The target was a MerR family transcriptional regulator.

Target sequence: MNMLPATLATLRRPRLLVRAARFGLADYRRDRDLVRLTQGHMPGNARTVLSWLIEQEERMEETRKSGDAGYSIARHVELLIALIAEARLICEIDSQRSAG

Starting binder sequence: SEEAKEEEKQYKEALKALKKSLNEPVSPQVLLILAIVILKGAPDKEKGAEELAEVLKKMDPKIAKKIIKALKKAAEKSEEFKKLFEILEKKLN

In silico complex, binder last:
Amino acid sequence: MNMLPATLATLRRPRLLVRAARFGLADYRRDRDLVRLTQGHMPGNARTVLSWLIEQEERMEETRKSGDAGYSIARHVELLIALIAEARLICEIDSQRSAG
Amino acid sequence: SEEAKEEEKQYKEALKALKKSLNEPVSPQVLLILAIVILKGAPDKEKGAEELAEVLKKMDPKIAKKIIKALKKAAEKSEEFKKLFEILEKKLN
Repeated sequence: MNMLPATLATLRRPRLLVRAARFGLADYRRDRDLVRLTQGHMPGNARTVLSWLIEQEERMEETRKSGDAGYSIARHVELLIALIAEARLICEIDSQRSAG
Repeated sequence: SEEAKEEEKQYKEALKALKKSLNEPVSPQVLLILAIVILKGAPDKEKGAEELAEVLKKMDPKIAKKIIKALKKAAEKSEEFKKLFEILEKKLN
């Protein structure tokens, strides 16, 4: 069962933010961007990292929808870039297993 | 036009965040994405490009050069974005 790519496919986010985040995928580096996002507390495996990213992105989206002063478009885009990149990595791993 | 209202809100938030970045550290990757949101999200593309150019002129020149180079590279991938980038270039000169 691969719930993570389906979760991404069902995200109801502003189209402009998602499209802009995709430009960041080419320059995404796990050793730089995840370390910054996790403040140096990198989880040990890809699924734990992805679950954490999903949770953080959901909290930020709720802040955006509610108009909360804590909303940061910069952080939201940063989370979306990492979320999409990490989900792709897990999809590639799962595809290799299934093809095997 | 609900989508257009949302894009305009995002453009305004991105411009605010980019101006704030003049006073606090923000990664060049994030700055690039904010620049893209400003250019694509502004209802008036000329005004959006002008506003972006003004902030870029106030940045550390090394950082601004990185952002402009990355925007130019992104423009090579999309004809629509290439037109937006050309507008920006005129405002930078």

All structures and changes in binding described here were computed, not measured.

## Design 1: E7D

For the E7D variant, predicted binding strength persisted. In binder helix 1, the shorter aspartate kept the glutamate's contact with target L16 and added a salt bridge to target R15, while binder Q10 lost touch with L16. These changes may have offset each other. The starting binder remained the incumbent, the best design so far.

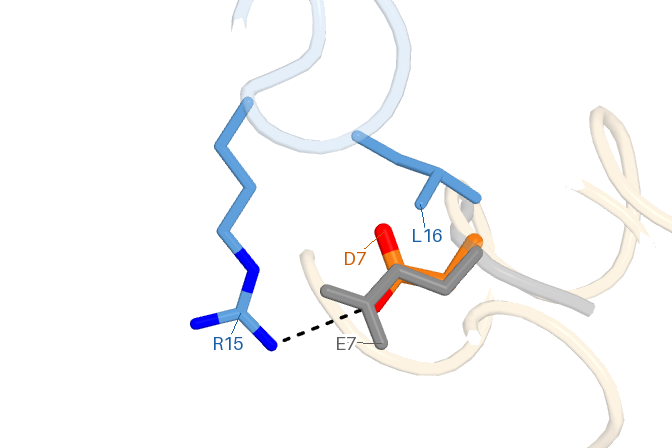
E7D beside target R15 and L16, with the old side chain gray, the new one orange and target residues blue. Dashes in these pictures mark polar contacts in a single prediction; the text follows the consensus of the predictions, so the two can differ.

## Design 2: Q10D

Bearing Q10D, the binder was predicted to bind with about unchanged strength. The helix 1 glutamine had rested against target P14, L16 and L17. In a shifted pose, the aspartate kept L16 and, like binder E7, paired with target R15 and R19. Binder E6 and E13 lost target R64 and I73, respectively, possibly cancelling the benefit of the new charge pairs.

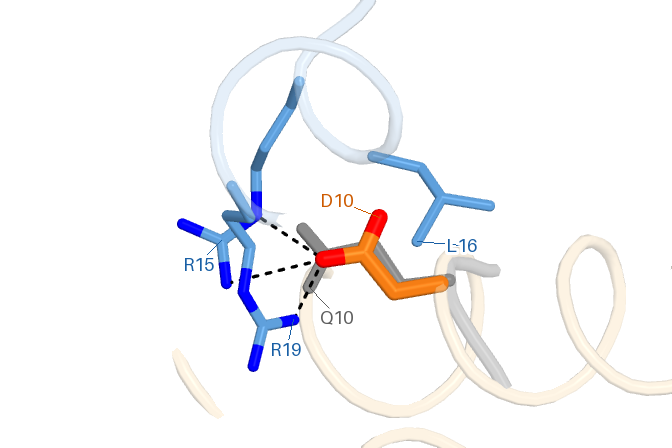
Q10D with target R15, L16 and R19, the old binder superimposed on the new pose.

## Design 3: L34S

Introduced into the incumbent, L34S produced a predicted loss in binding. The helix 2 leucine had only grazed target I73 and A74, and the variant could not be placed reliably. A small polar serine may have removed hydrophobic support for the helix.

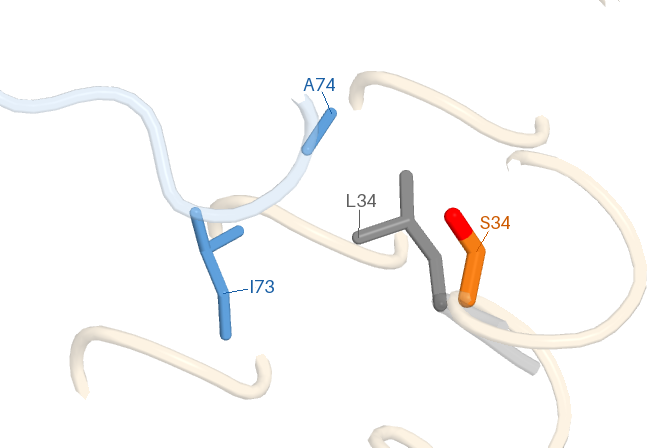
L34S with target I73 and A74.

## Design 4: A14L

For the A14L variant, computed binding strength shrank. The helix 1 alanine had made marginal contact with target I73. Leucine may have been too bulky there, but no dependable pose was available to show this.

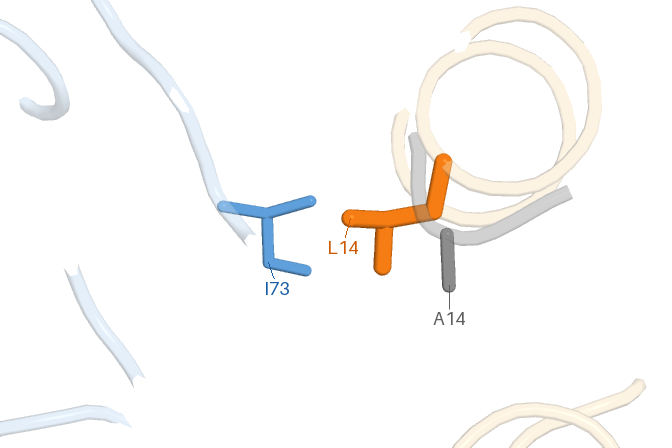
A14L with target I73, the variant superimposed on the earlier pose.

## Design 5: E7W

With E7W, the binder was expected to bind less strongly. The glutamate had leaned on target L16, whereas the tryptophan's contacts were uncertain. Since aspartate was tolerated, the likely cause was added bulk or the loss of negative charge near target R15.

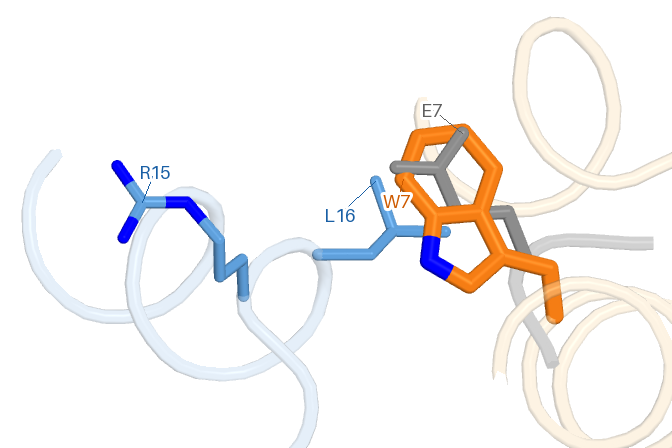
E7W with target R15 and L16.

## Design 6: E6Y

Placed in the incumbent, E6Y produced a loss in modelled binding. The helix 1 glutamate had contacted target P14 and formed a salt bridge with target R64. The variant had no reliable pose, so this design alone could not separate the cost of the aromatic ring from that of the missing charge.

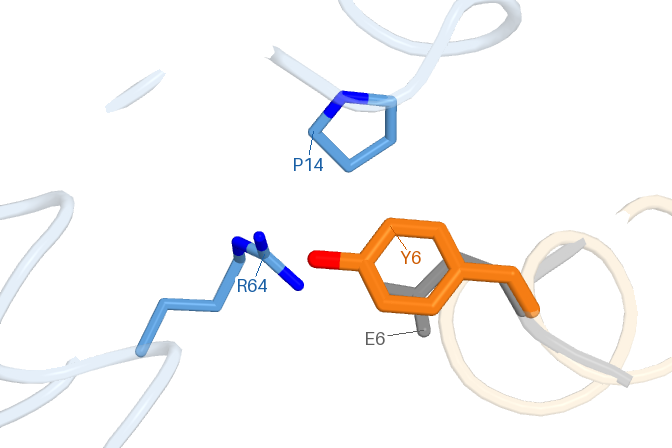
E6Y with target P14 and R64, the variant superimposed on the earlier pose.

## Design 7: E6V

For the E6V variant, predicted binding strength held about level. Valine kept the contact with target P14 but gave up the salt bridge to target R64. Binder E13 gained target Y71, and binder Q10 lost target L16 and L17. The bridge thus appeared dispensable, suggesting that tyrosine's problem had been its size.

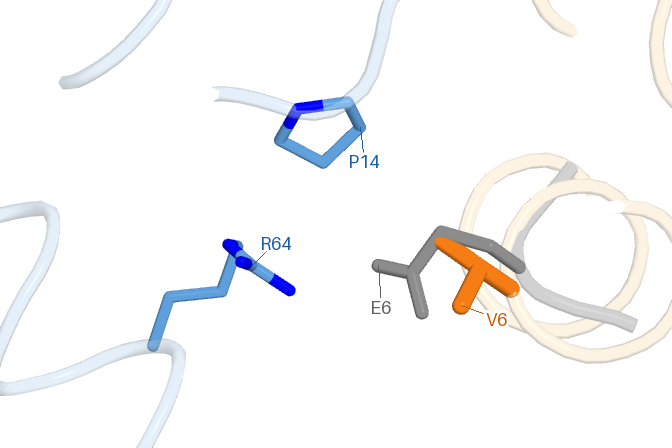
E6V with target P14 and R64.

## Design 8: E3L

Carrying E3L, the binder was predicted to bind more weakly. The glutamate, near the start of helix 1, had formed a salt bridge with target R15, which leucine cannot do. That loss was a plausible cause, although the variant's placement remained uncertain.

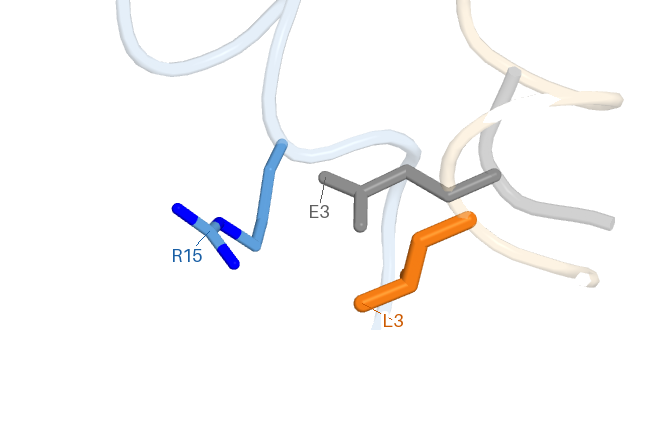
E3L with target R15.

## Design 9: I33L

In the incumbent, I33L led to a computed loss in binding. The helix 2 isoleucine had nestled among target A20, F23, V77 and I81, and the variant yielded no trustworthy pose. Because leucine is similar in size and hydrophobicity, its different branching may have fitted this patch poorly.

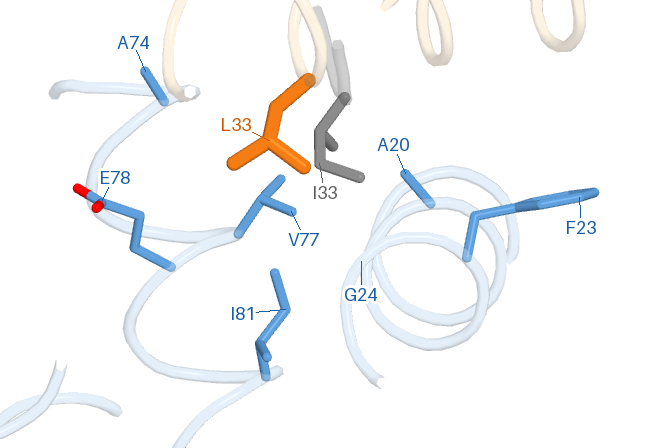
I33L with target A20, F23, V77, I81 and neighboring residues.

## Design 10: L34K

For the L34K variant, expected binding strength fell. Lysine replaced the leucine that brushed target I73 and A74, and the binding geometry was left unresolved. Together with L34S, this suggested a need for a hydrophobic side chain, perhaps to support the binder's own fold.

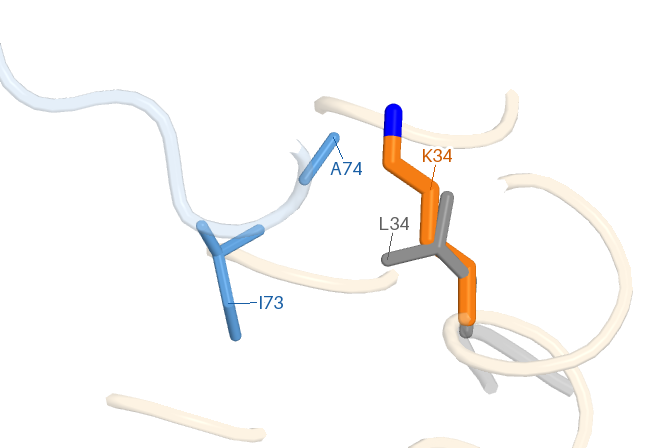
L34K with target I73 and A74, the variant superimposed on the earlier pose.

## Design 11: L32H

Bearing L32H, the binder was predicted to bind far more strongly, and it became the incumbent. Neither side chain at this helix 2 position made a stable target contact. Elsewhere, binder Q10, Q29 and I33 gained target I73, R32 and E78, respectively. Q29 lost target I81 and its hydrogen bond to the target G24 backbone, and binder V30 loosened from target A74. Histidine may have altered how helix 2 settled, but the contacts did not explain so large a gain.

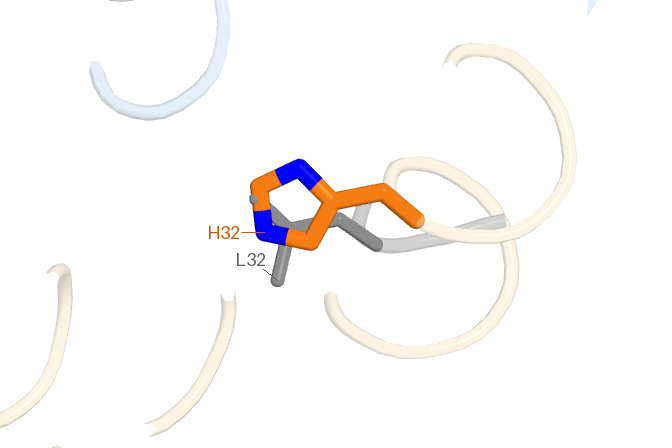
L32H, with no target residue near enough to be drawn.

## Design 12: K9E

Added to the new incumbent, K9E produced a predicted loss in binding. The helix 1 lysine had no persistent target contact, and the glutamate only skimmed target R64, without a salt bridge. Binder V30, I33 and K40 gained target A74, A20 and L16, respectively, but binder Q10 lost target I73, and I33 lost target E78 and I81. The cost may therefore have been indirect.

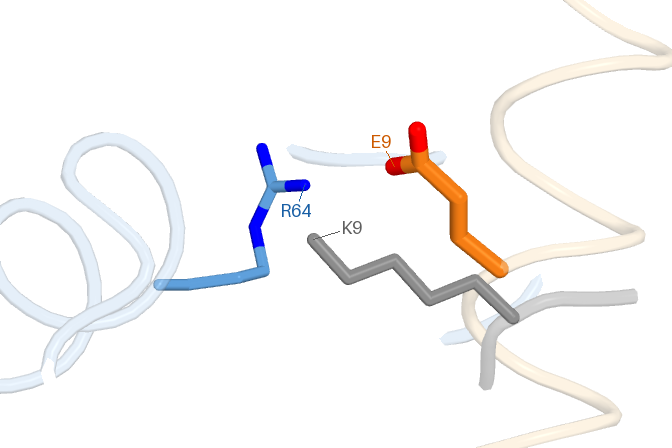
K9E with target R64.

## Design 13: E6R

For the E6R variant, modelled binding strength dropped sharply. Arginine retained target P14 but lost the salt bridge to target R64. Binder E3 also lost its bridge to target R15, and contacts shifted around binder I33 and K40. Given that valine had been tolerated and tyrosine had not, bulk combined with positive charge near the target's arginines was the likely problem.

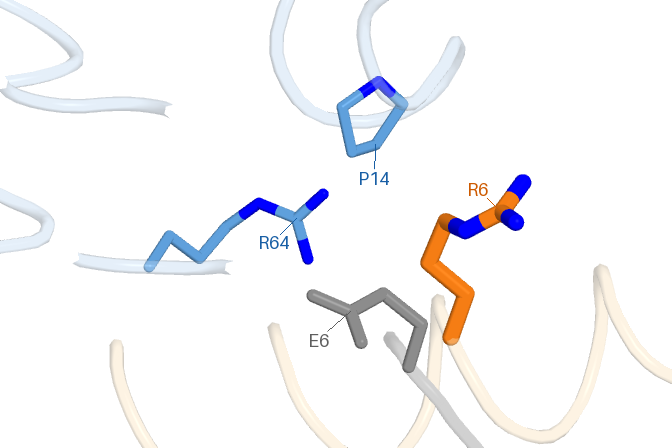
E6R with target P14 and R64.

## Design 14: V30S

With V30S, the binder was predicted to bind more strongly, and the edit was carried forward alongside L32H. The helix 2 valine had scarcely reached target R36, A74 and E78. Serine formed hydrogen bonds with R36 and E78, and binder S27 gained one with R36. Binder K40 also drew away from the like-charged target R19. A small hydroxyl group apparently suited this charged patch better than valine's methyl groups.

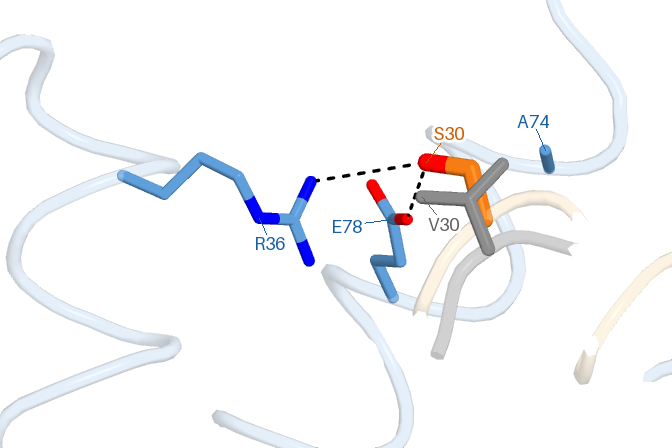
V30S with target R36, A74 and E78.

## Design 15: S27W

Introduced into the incumbent, S27W produced a large loss in computed binding. The serine, in the loop before helix 2, had both touched and hydrogen-bonded to target R36. Tryptophan kept the contact without the bond, and binder S30 lost its own bond to R36. The large ring probably disrupted this polar network.

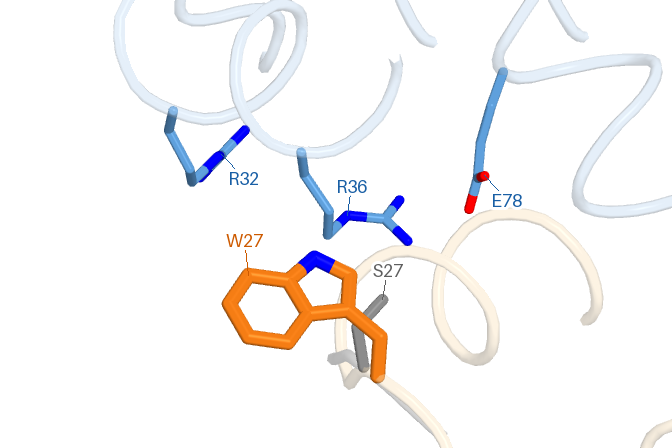
S27W with target R32, R36 and E78.

## Design 16: E3D

For the E3D variant, predicted binding strength persisted, and the incumbent was retained. Aspartate gave up the glutamate's close packing with target R15 but preserved the salt bridge. Set against E3L, this suggested that charge mattered more than length.

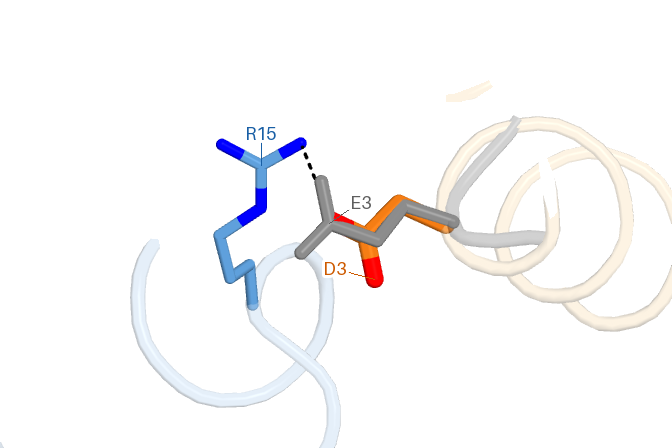
E3D with target R15.

## Design 17: K40L

Bearing K40L, the binder was expected to bind more strongly, and it became the incumbent. The helix 2 lysine had made only glancing contact with target L16, R19 and F23. Leucine settled against these residues and target A20, probably benefiting from a largely hydrophobic patch whose arginine disfavored a positive neighbor. Binder E7 gained a salt bridge to target R15, binder S30 gained a backbone hydrogen bond with target E78, and binder I33 traded E78 for target A74.

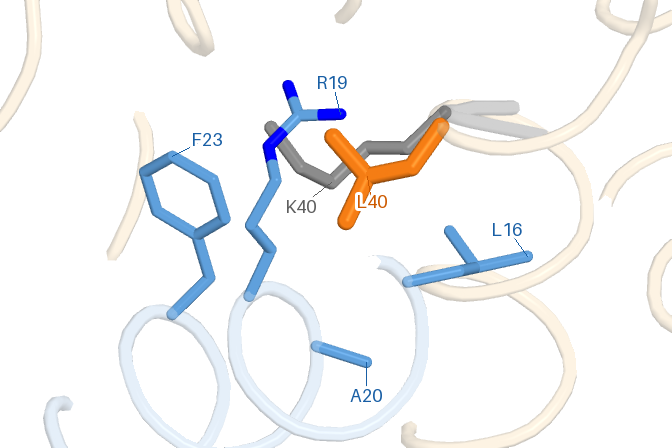
K40L with target L16, R19, A20 and F23.

## Design 18: I33R

Placed in the incumbent, I33R produced no net change in predicted binding and was not kept. Isoleucine had contacted target A74, V77 and I81. Arginine retained V77 and I81, reached target E78 and formed salt bridges with target D27 and D33, while binder H32 also met D27. These gains, including charge pairs unavailable to leucine, may have balanced the loss of A74 and the proximity of positively charged target R32.

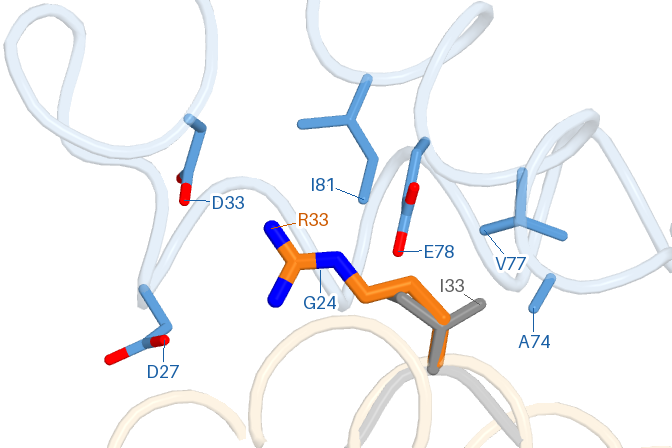
I33R with target D27, D33, V77, E78, I81 and neighboring residues.

## Final design and target preferences

The best design was L32H+V30S+K40L, predicted to bind far more strongly than the starting binder, with a confidently modelled interface.

Final binder sequence: SEEAKEEEKQYKEALKALKKSLNEPVSPQSLHILAIVILLGAPDKEKGAEELAEVLKKMDPKIAKKIIKALKKAAEKSEEFKKLFEILEKKLN

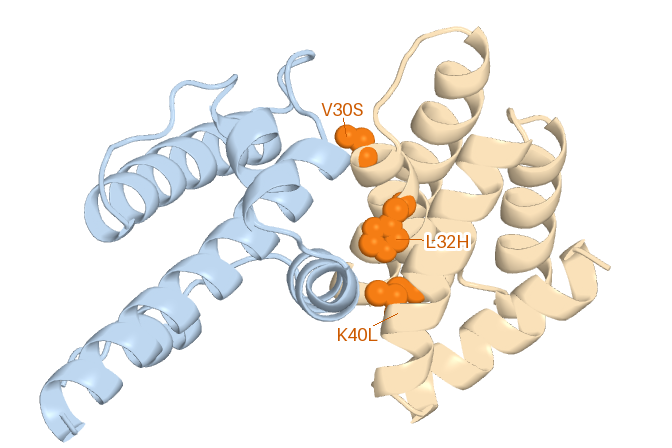
The final complex, with the target pale blue, the binder pale orange and side chains that differ from the start as orange spheres.

The predictions favored a hydrophobic face on binder helix 2, where I33, I36, V37 and L40 covered target L16, A20, F23, A74, V77 and I81. Leucine was preferred to lysine at binder position 40, and to serine or lysine at 34. Position 33 accepted isoleucine or a salt-bridging arginine, whereas leucine fared worse in the starting binder. Small hydrogen-bonding serines were favored at 27 and 30, beside target R36 and E78. Histidine was strongly favored at 32, apparently for indirect reasons.

On binder helix 1, the predictions favored acidic residues at 3 and 7, near target R15, although E3 was not among the final contacts. Binder Q10 and E13 met target I73. Untested positions added further contacts, including salt bridges from binder K73 and E80 to target D27 and R19, respectively. The predictions disfavored bulky replacements at binder positions 6, 7, 14 and 27, most strongly arginine at 6 and tryptophan at 27, as well as leucine at 3 and glutamate at 9.